The target is protein-L-isoaspartate O-methyltransferase from Epsilonproteobacteria, an enzyme that helps repair aged proteins. The binding site spans helices, loops and strands, mixing charged side chains with hydrophobic ones.

Target sequence: MSKILADKIADYVELGPREYKAFCEIDRKYFVPAGFERKAYDITPLPLADDSTISSPLTIAKMTSYLELDDVDSVLEIGCGSGYQAAILSKIVRRVFTIDRICRLVEVAKERFKKLGLYNINVKCDDGRFGWRAYAPFDRILLSAYIEDMEKELLSQVKDDGFILAPVKVGNEQVITRFYKDGRKEMLEACEFVPVKKGVVK

The binder is a nanobody (VHH), starting from this sequence: QVQLQESGGGLVQPGGSLRLSCIASGRRLGFYAMGWFRQVPGKERTFVSGIIVVVRKTYYVNSVKGRFTISRDRAKNTVYLQMNSLKPEDTAVYYCAAKRGLFDPYYWGQGTQVTVSS

Backbone model:
Amino acid sequence: MSKILADKIADYVELGPREYKAFCEIDRKYFVPAGFERKAYDITPLPLADDSTISSPLTIAKMTSYLELDDVDSVLEIGCGSGYQAAILSKIVRRVFTIDRICRLVEVAKERFKKLGLYNINVKCDDGRFGWRAYAPFDRILLSAYIEDMEKELLSQVKDDGFILAPVKVGNEQVITRFYKDGRKEMLEACEFVPVKKGVVK
Amino acid sequence: QVQLQESGGGLVQPGGSLRLSCIASGRRLGFYAMGWFRQVPGKERTFVSGIIVVVRKTYYVNSVKGRFTISRDRAKNTVYLQMNSLKPEDTAVYYCAAKRGLFDPYYWGQGTQVTVSS
């Protein structure tokens, strides 16, 4: 099942060997809501609780590829969601840290990670705009939601030779962009994500 | 930093084939785009073929469509240009190019000579 999805993804997205293996090992069906198991292997987004969505497997693969994860030890994700992106990352890097503002989603994701034996993922419910200072700096920070302006606090938490990967809103469009600590940007491709929101939802 | 190294050029008769290779090395090899340009003495470099790397989309200048094929080996960080049905007007120095983002400048290789002559 996972290998079939990984092969579908590879038709559209260039994957390195470690990335391909991650998609083979992490079965997306364990991250979709009840009743959507048969759609787990479709290349489209699916609904998630609390007005959230689970990104399409193609979007997850593109973001994973854009992170440039060779020689990377730690990744912070803002927007844990279902936990699927974090689970993919857990098969590629040594430490994964993921934050979601919606605490109910964090509780579900924790249970999924435990059941799947993914012990290198740390997850918390918090306002992700402030990062995770206790474990900073990170080699990479990934935002799974779009921003209008990059937070200086998040940039302070990435290593000097690392970057933040985030969708940024430019006019009416969003563009996946790498943000460097020195202010450089590398704009990549158009996308469609939900916005980063303030606060915590208990 | 990034280095691009071309190979595979040479002398070939009209109608012949060559395969160019470009190996990328260094740090930060997650390019947005890679491709091939060519230059005839006294003229500017012109686009031949390119690939948008992650989404695997390929592009060709009209004069080479159907004869040239660009491809990439992710594991080797290599981009190829298979050149078939070569014509004398394909004679040029061929340069590998890569860029990290949509609006970033290209990195360039040193070039490899392709000569199509009887």

Residues are numbered sequentially along each chain, without an antibody numbering scheme, and every substitution is in the binder. However plausible they look, the structures and binding effects described here are computed, not measured.

## Trial 1: position 102

What does arginine in place of Leu102, in CDR3, do?

Prediction: Predicted affinity increases, and this becomes the best design so far. Arg102 keeps leucine's backbone hydrogen bond with target Met187, adding a salt bridge to target Glu173 and a hydrogen bond to the backbone of target Leu188. Its long, positive side chain probably exploits polar partners that leucine cannot.

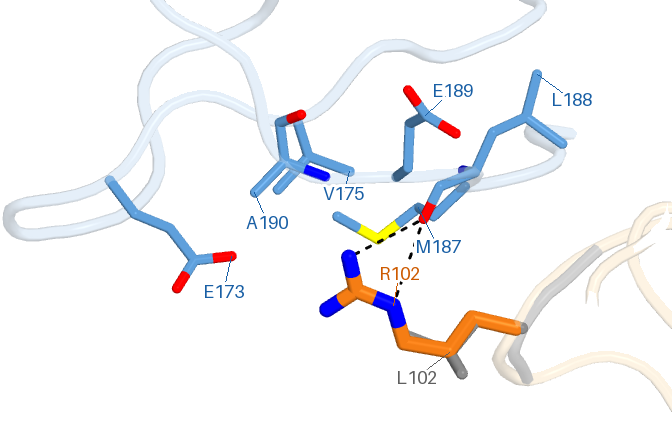
Arginine (orange) in place of Leu102 (gray), with target residues including Glu173, Met187 and Leu188 in blue. Dashes in these pictures mark polar contacts in a single prediction; only those that persist from model to model count as bonds in the text.

## Trial 2: positions 53 and 56

How does CDR2 fare with glycine in place of Val53 and leucine in place of Arg56?

Prediction: The pair is predicted to be very damaging and is dropped. Val53 only grazes target Glu14, but Arg56 lies against target Tyr12, Val13 and Glu14 and hydrogen-bonds to the Ala10 backbone. Leucine's side chain cannot make that bond, and glycine may loosen the loop, but the variant yields no reliable complex to check.

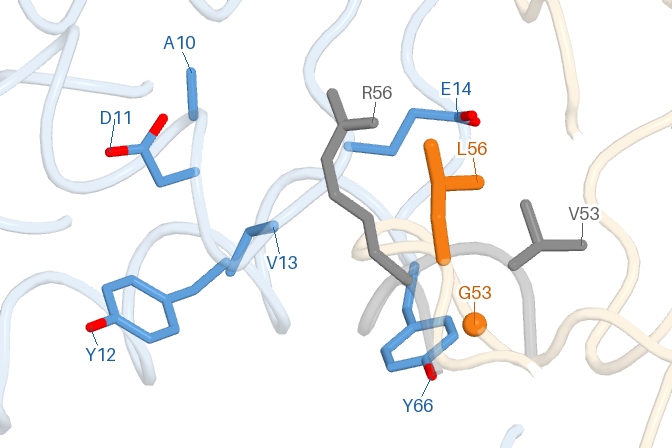
Glycine in place of Val53 and leucine in place of Arg56, overlaid on the earlier pose beside target Ala10 to Glu14.

## Trial 3: positions 32, 53 and 104

What about histidine in place of Tyr32 (CDR1), leucine in place of Val53 (CDR2) and tryptophan in place of Asp104 (CDR3)?

Prediction: Predicted affinity decreases sharply, so none is kept. Trp104 removes a negative charge near target Glu186, rests against target residues 184 to 186 and bonds to the Lys185 backbone. However, His32 lacks tyrosine's contact with target Glu189, and binder Arg100 loses its hydrogen bond to target Tyr180. Position 53 stays peripheral. No single substitution can be blamed.

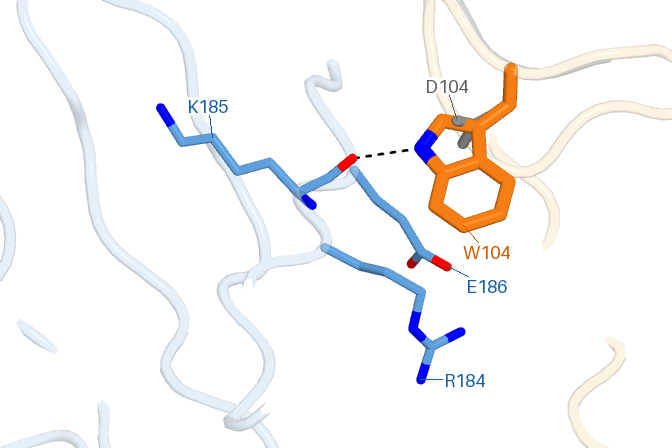
Tryptophan in place of Asp104, with target Arg184, Lys185 and Glu186.

## Trial 4: position 102

What happens with proline in place of Arg102?

Prediction: Modelled affinity decreases steeply, and arginine stays. The variant cannot be placed on the target with confidence. Proline has no charge for target Glu173 and no backbone NH, so it may also disrupt the pairing with target Met187 that both leucine and arginine make.

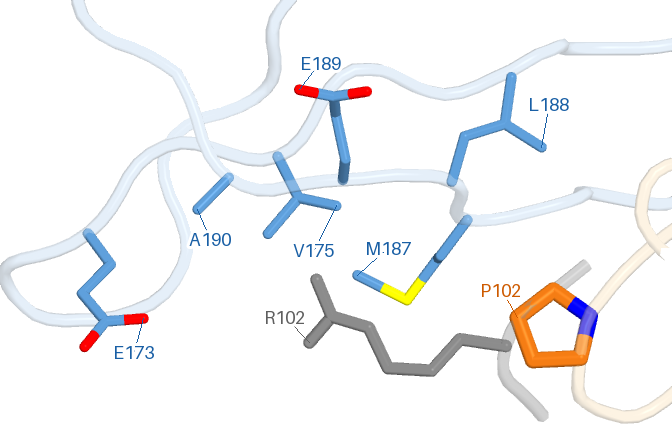
Proline in place of Arg102, with target Glu173, Met187 and Leu188.

## Trial 5: positions 30, 54 and 99

What follows from arginine in place of Gly30 (CDR1), leucine in place of Val54 (CDR2) and glutamine in place of Lys99 (CDR3)?

Prediction: The combination is predicted to be advantageous, and all three carry forward. Where glycine hardly meets the target, Arg30 forms a salt bridge with Glu14, hydrogen-bonds to Ser65 and lies against Tyr66 and Glu68. Leu54 retains valine's packing against target Lys62, Ser65 and Tyr66 and also reaches Val13. Position 99 makes no lasting contact before or after. Arg30 and Leu54 are plausible contributors, though this trial cannot separate them.

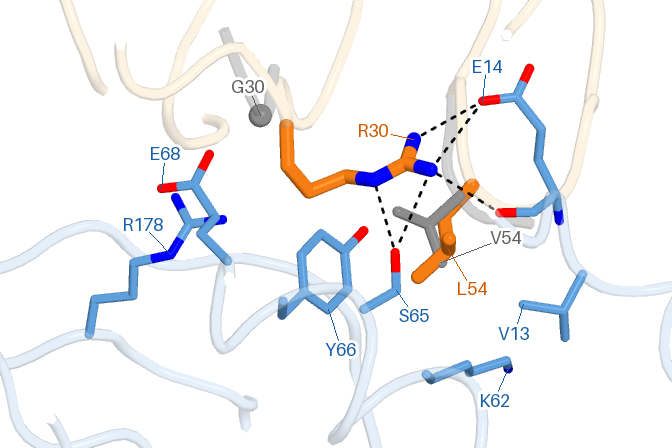
Arginine in place of Gly30 and leucine in place of Val54, with target Val13, Glu14, Ser65, Tyr66 and Glu68.

## Trial 6: positions 29 and 32

How does CDR1 respond to isoleucine in place of Leu29 and alanine in place of Tyr32?

Prediction: A large decrease in predicted affinity rules the pair out. Leu29's backbone bonds to target Glu68, while Tyr32 covers target Leu188 and Glu189. Alanine may leave that patch bare and isoleucine may reshape the loop, but without a dependable pose both ideas are conjecture.

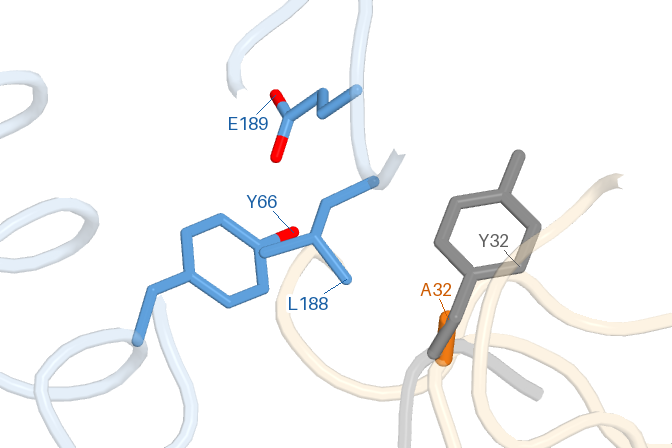
Alanine in place of Tyr32, with target Tyr66, Leu188 and Glu189.

## Trial 7: position 30

What does glycine in place of Arg30, restoring the starting residue, do?

Prediction: The reversal is predicted to be strongly damaging, so Arg30 remains. Glycine preserves the hydrogen bonds from its backbone to target Glu68 and Arg178 but gives up the contacts with target Glu14, Ser65 and Tyr66. Because nothing else is substituted, the arginine side chain appears important in this design.

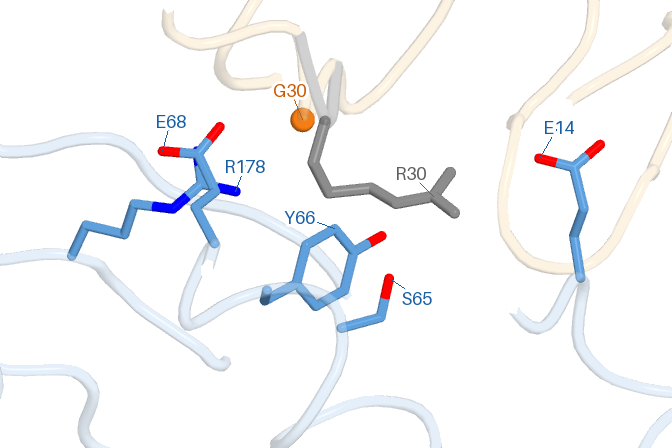
Glycine in place of Arg30, with target Glu14, Ser65, Tyr66, Glu68 and Arg178.

## Trial 8: position 54

How does isoleucine in place of Leu54 compare?

Prediction: Predicted affinity decreases greatly, and leucine is retained. Isoleucine still meets target Lys62, Ser65 and Tyr66 but misses Val13, and binder Arg30 loses its bonds to target Glu14. The two side chains are isomers, so shape is the likely issue: isoleucine branches closer to the backbone.

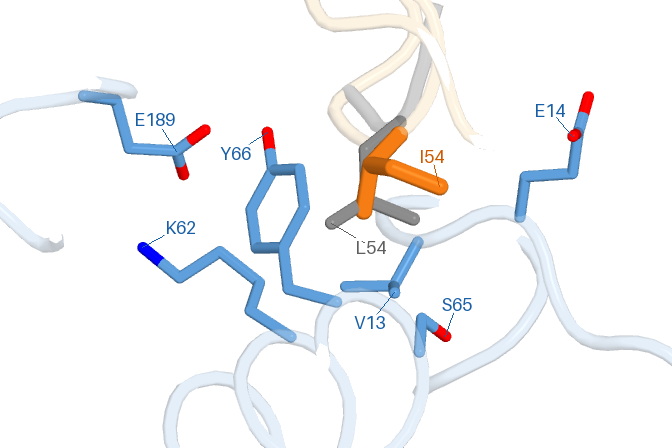
Isoleucine in place of Leu54, with target Val13, Glu14, Lys62, Ser65 and Tyr66.

## Trial 9: positions 29 and 54

What comes of isoleucine in place of Leu29 together with lysine in place of Leu54?

Prediction: Together they are predicted to be highly damaging, and neither is adopted. Lys54 gains a salt bridge to target Glu68 but loses leucine's packing against target Val13 and Lys62. Meanwhile Glu68 loses its bonds to binder Arg28 and the backbone of position 29, so the new bridge may simply displace existing interactions.

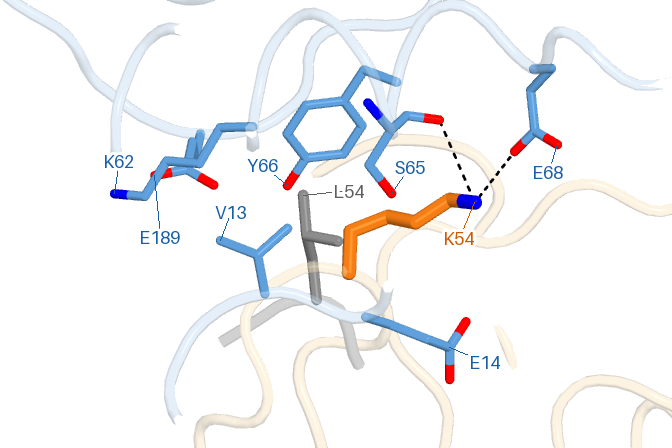
Lysine in place of Leu54, with target Val13, Lys62, Tyr66 and Glu68.

## Trial 10: positions 29, 55 and 104

What about tyrosine in place of Leu29, glycine in place of Val55 (CDR2) and arginine in place of Asp104?

Prediction: Computed affinity decreases sharply, leaving the best design so far unchanged. Beforehand, Leu29's backbone bonds to target Glu68, Val55 only brushes the target, and Asp104 sits near target Glu186. Arginine might suit that acidic neighbour, but no trustworthy complex emerges, so contacts cannot explain the loss.

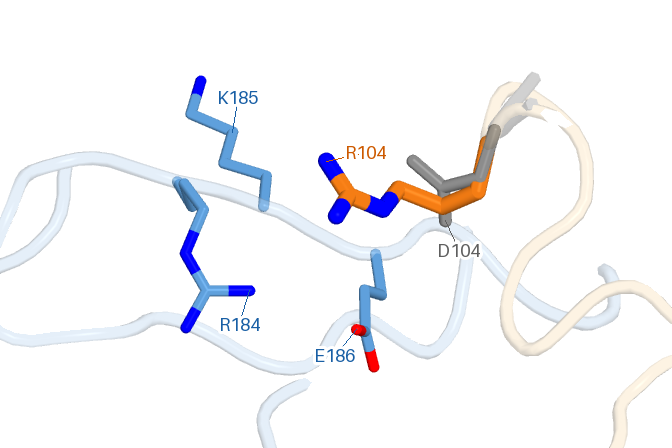
Arginine in place of Asp104, overlaid on the earlier pose beside target Arg184, Lys185 and Glu186.

## Trial 11: positions 100 and 104

How does CDR3 fare with lysine in place of Arg100 and histidine in place of Asp104?

Prediction: This pair is predicted to be very damaging and is set aside. His104 contacts target Glu186 and bonds to the backbone of target Lys185. Lys100 still touches Glu186 but lacks arginine's salt bridge to it. That loss is a possible cause, though lysine is not tested alone.

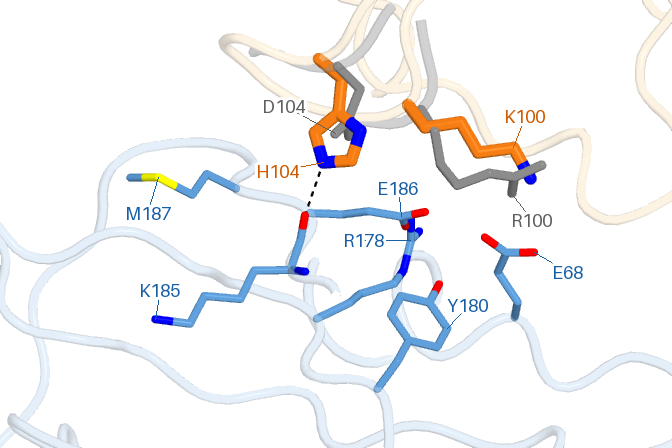
Lysine in place of Arg100 and histidine in place of Asp104, with target Arg178, Lys185 and Glu186.

## Trial 12: positions 54 and 103

What results from glutamine in place of Leu54 and, in CDR3, leucine in place of Phe103?

Prediction: Predicted affinity decreases by a wide margin, and both are discarded. Leu103 rests on target Met187 as phenylalanine does. Gln54 hydrogen-bonds to target Ser65 but loses the packing against target Val13 and Lys62, while binder Arg30 lets go of target Glu14. The contact changes point toward position 54 without clearing position 103.

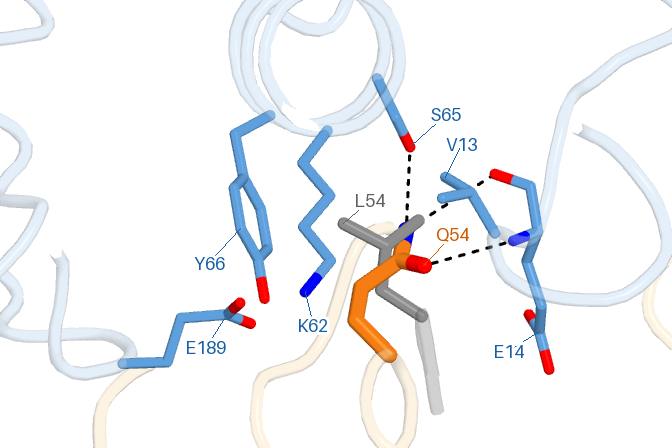
Glutamine in place of Leu54, with target Val13, Glu14, Lys62, Ser65 and Tyr66.

## Trial 13: position 54

What does lysine in place of Leu54 do by itself?

Prediction: Alone it is still predicted to be severely damaging, so Leu54 stays. Lysine bonds to target Ser65 and Glu68, yet again loses contact with target Val13 and Lys62, and binder Arg28 loses its bridge to Glu68. Extra polar bonds apparently cannot make up for leucine's fit.

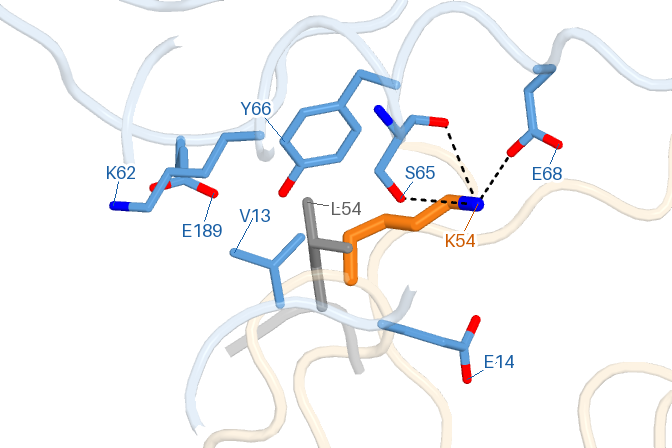
Lysine in place of Leu54, with target Val13, Lys62, Ser65 and Glu68.

## Trial 14: positions 32 and 104

What happens with leucine in place of Tyr32 and asparagine in place of Asp104?

Prediction: Predicted affinity increases, making this the best design so far. Leu32 keeps contact with target Leu188 but not Glu189, which binder Val55 now meets. Asn104 removes the negative charge beside target Glu186, packs against it and bonds to the backbone of target Lys185. Relieving repulsion may help, but tryptophan and histidine make similar contacts in losing combinations, so neither substitution earns sole credit.

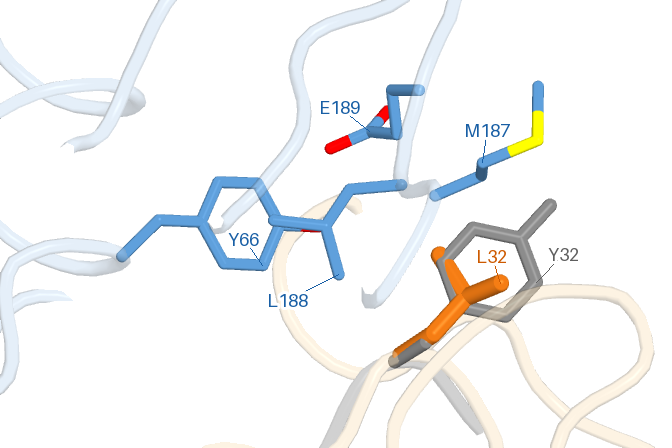
Leucine in place of Tyr32, with target Tyr66, Met187, Leu188 and Glu189.

## Trial 15: positions 30 and 101

What about aspartate in place of Arg30 and, in CDR3, serine in place of Gly101?

Prediction: The pair is predicted to be strongly damaging and is not kept. No convincing bound structure results. Aspartate would bring negative charge toward target Glu14 and Glu68, both of which arginine contacts, making repulsion plausible. Gly101 only skims target residues 186 to 188, though serine could crowd them.

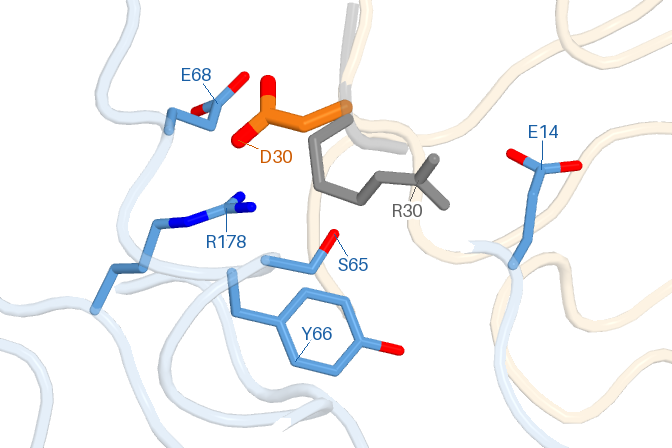
Aspartate in place of Arg30, overlaid on the earlier pose beside target Glu14, Ser65, Tyr66 and Glu68.

## The resulting design

The overall best comes from trial 14, with predicted affinity far above the start. It carries Arg30, Leu32, Leu54, Gln99, Arg102 and Asn104.

Final sequence: QVQLQESGGGLVQPGGSLRLSCIASGRRLRFLAMGWFRQVPGKERTFVSGIIVLVRKTYYVNSVKGRFTISRDRAKNTVYLQMNSLKPEDTAVYYCAAQRGRFNPYYWGQGTQVTVSS

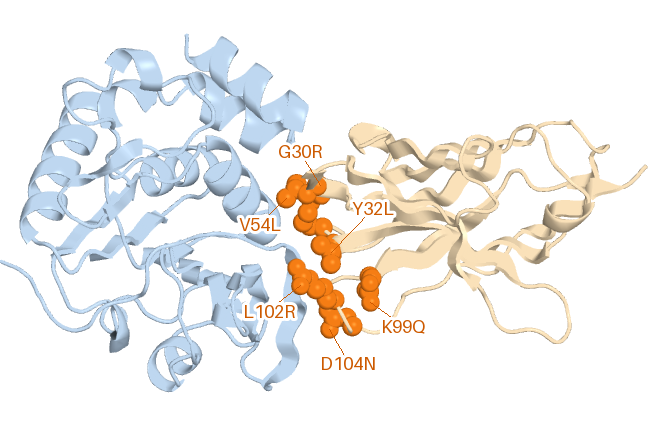
The final complex, with the target pale blue, the binder pale orange and side chains that differ from the start as orange spheres.

## What does this target want from a binder?

The predictions favor arginines facing the target's glutamates. Single substitutions support binder Arg30 at target Glu14 and binder Arg102 at target Glu173, while binder Arg100 at target Glu186 has less direct support. At binder position 54 they favor leucine, fitted against target Val13, Lys62, Ser65 and Tyr66. Leucine at 32, on target Leu188, and neutral asparagine at 104, beside target Glu186, are favored as a pair.

They argue against glycine at binder position 30, proline at 102, and isoleucine or lysine at 54. Aspartate at 30, alanine at 32, glutamine at 54 and lysine at 100 are suspect, though seen only in combinations. A new salt bridge seems worthwhile here when it leaves existing packing and backbone hydrogen bonds intact.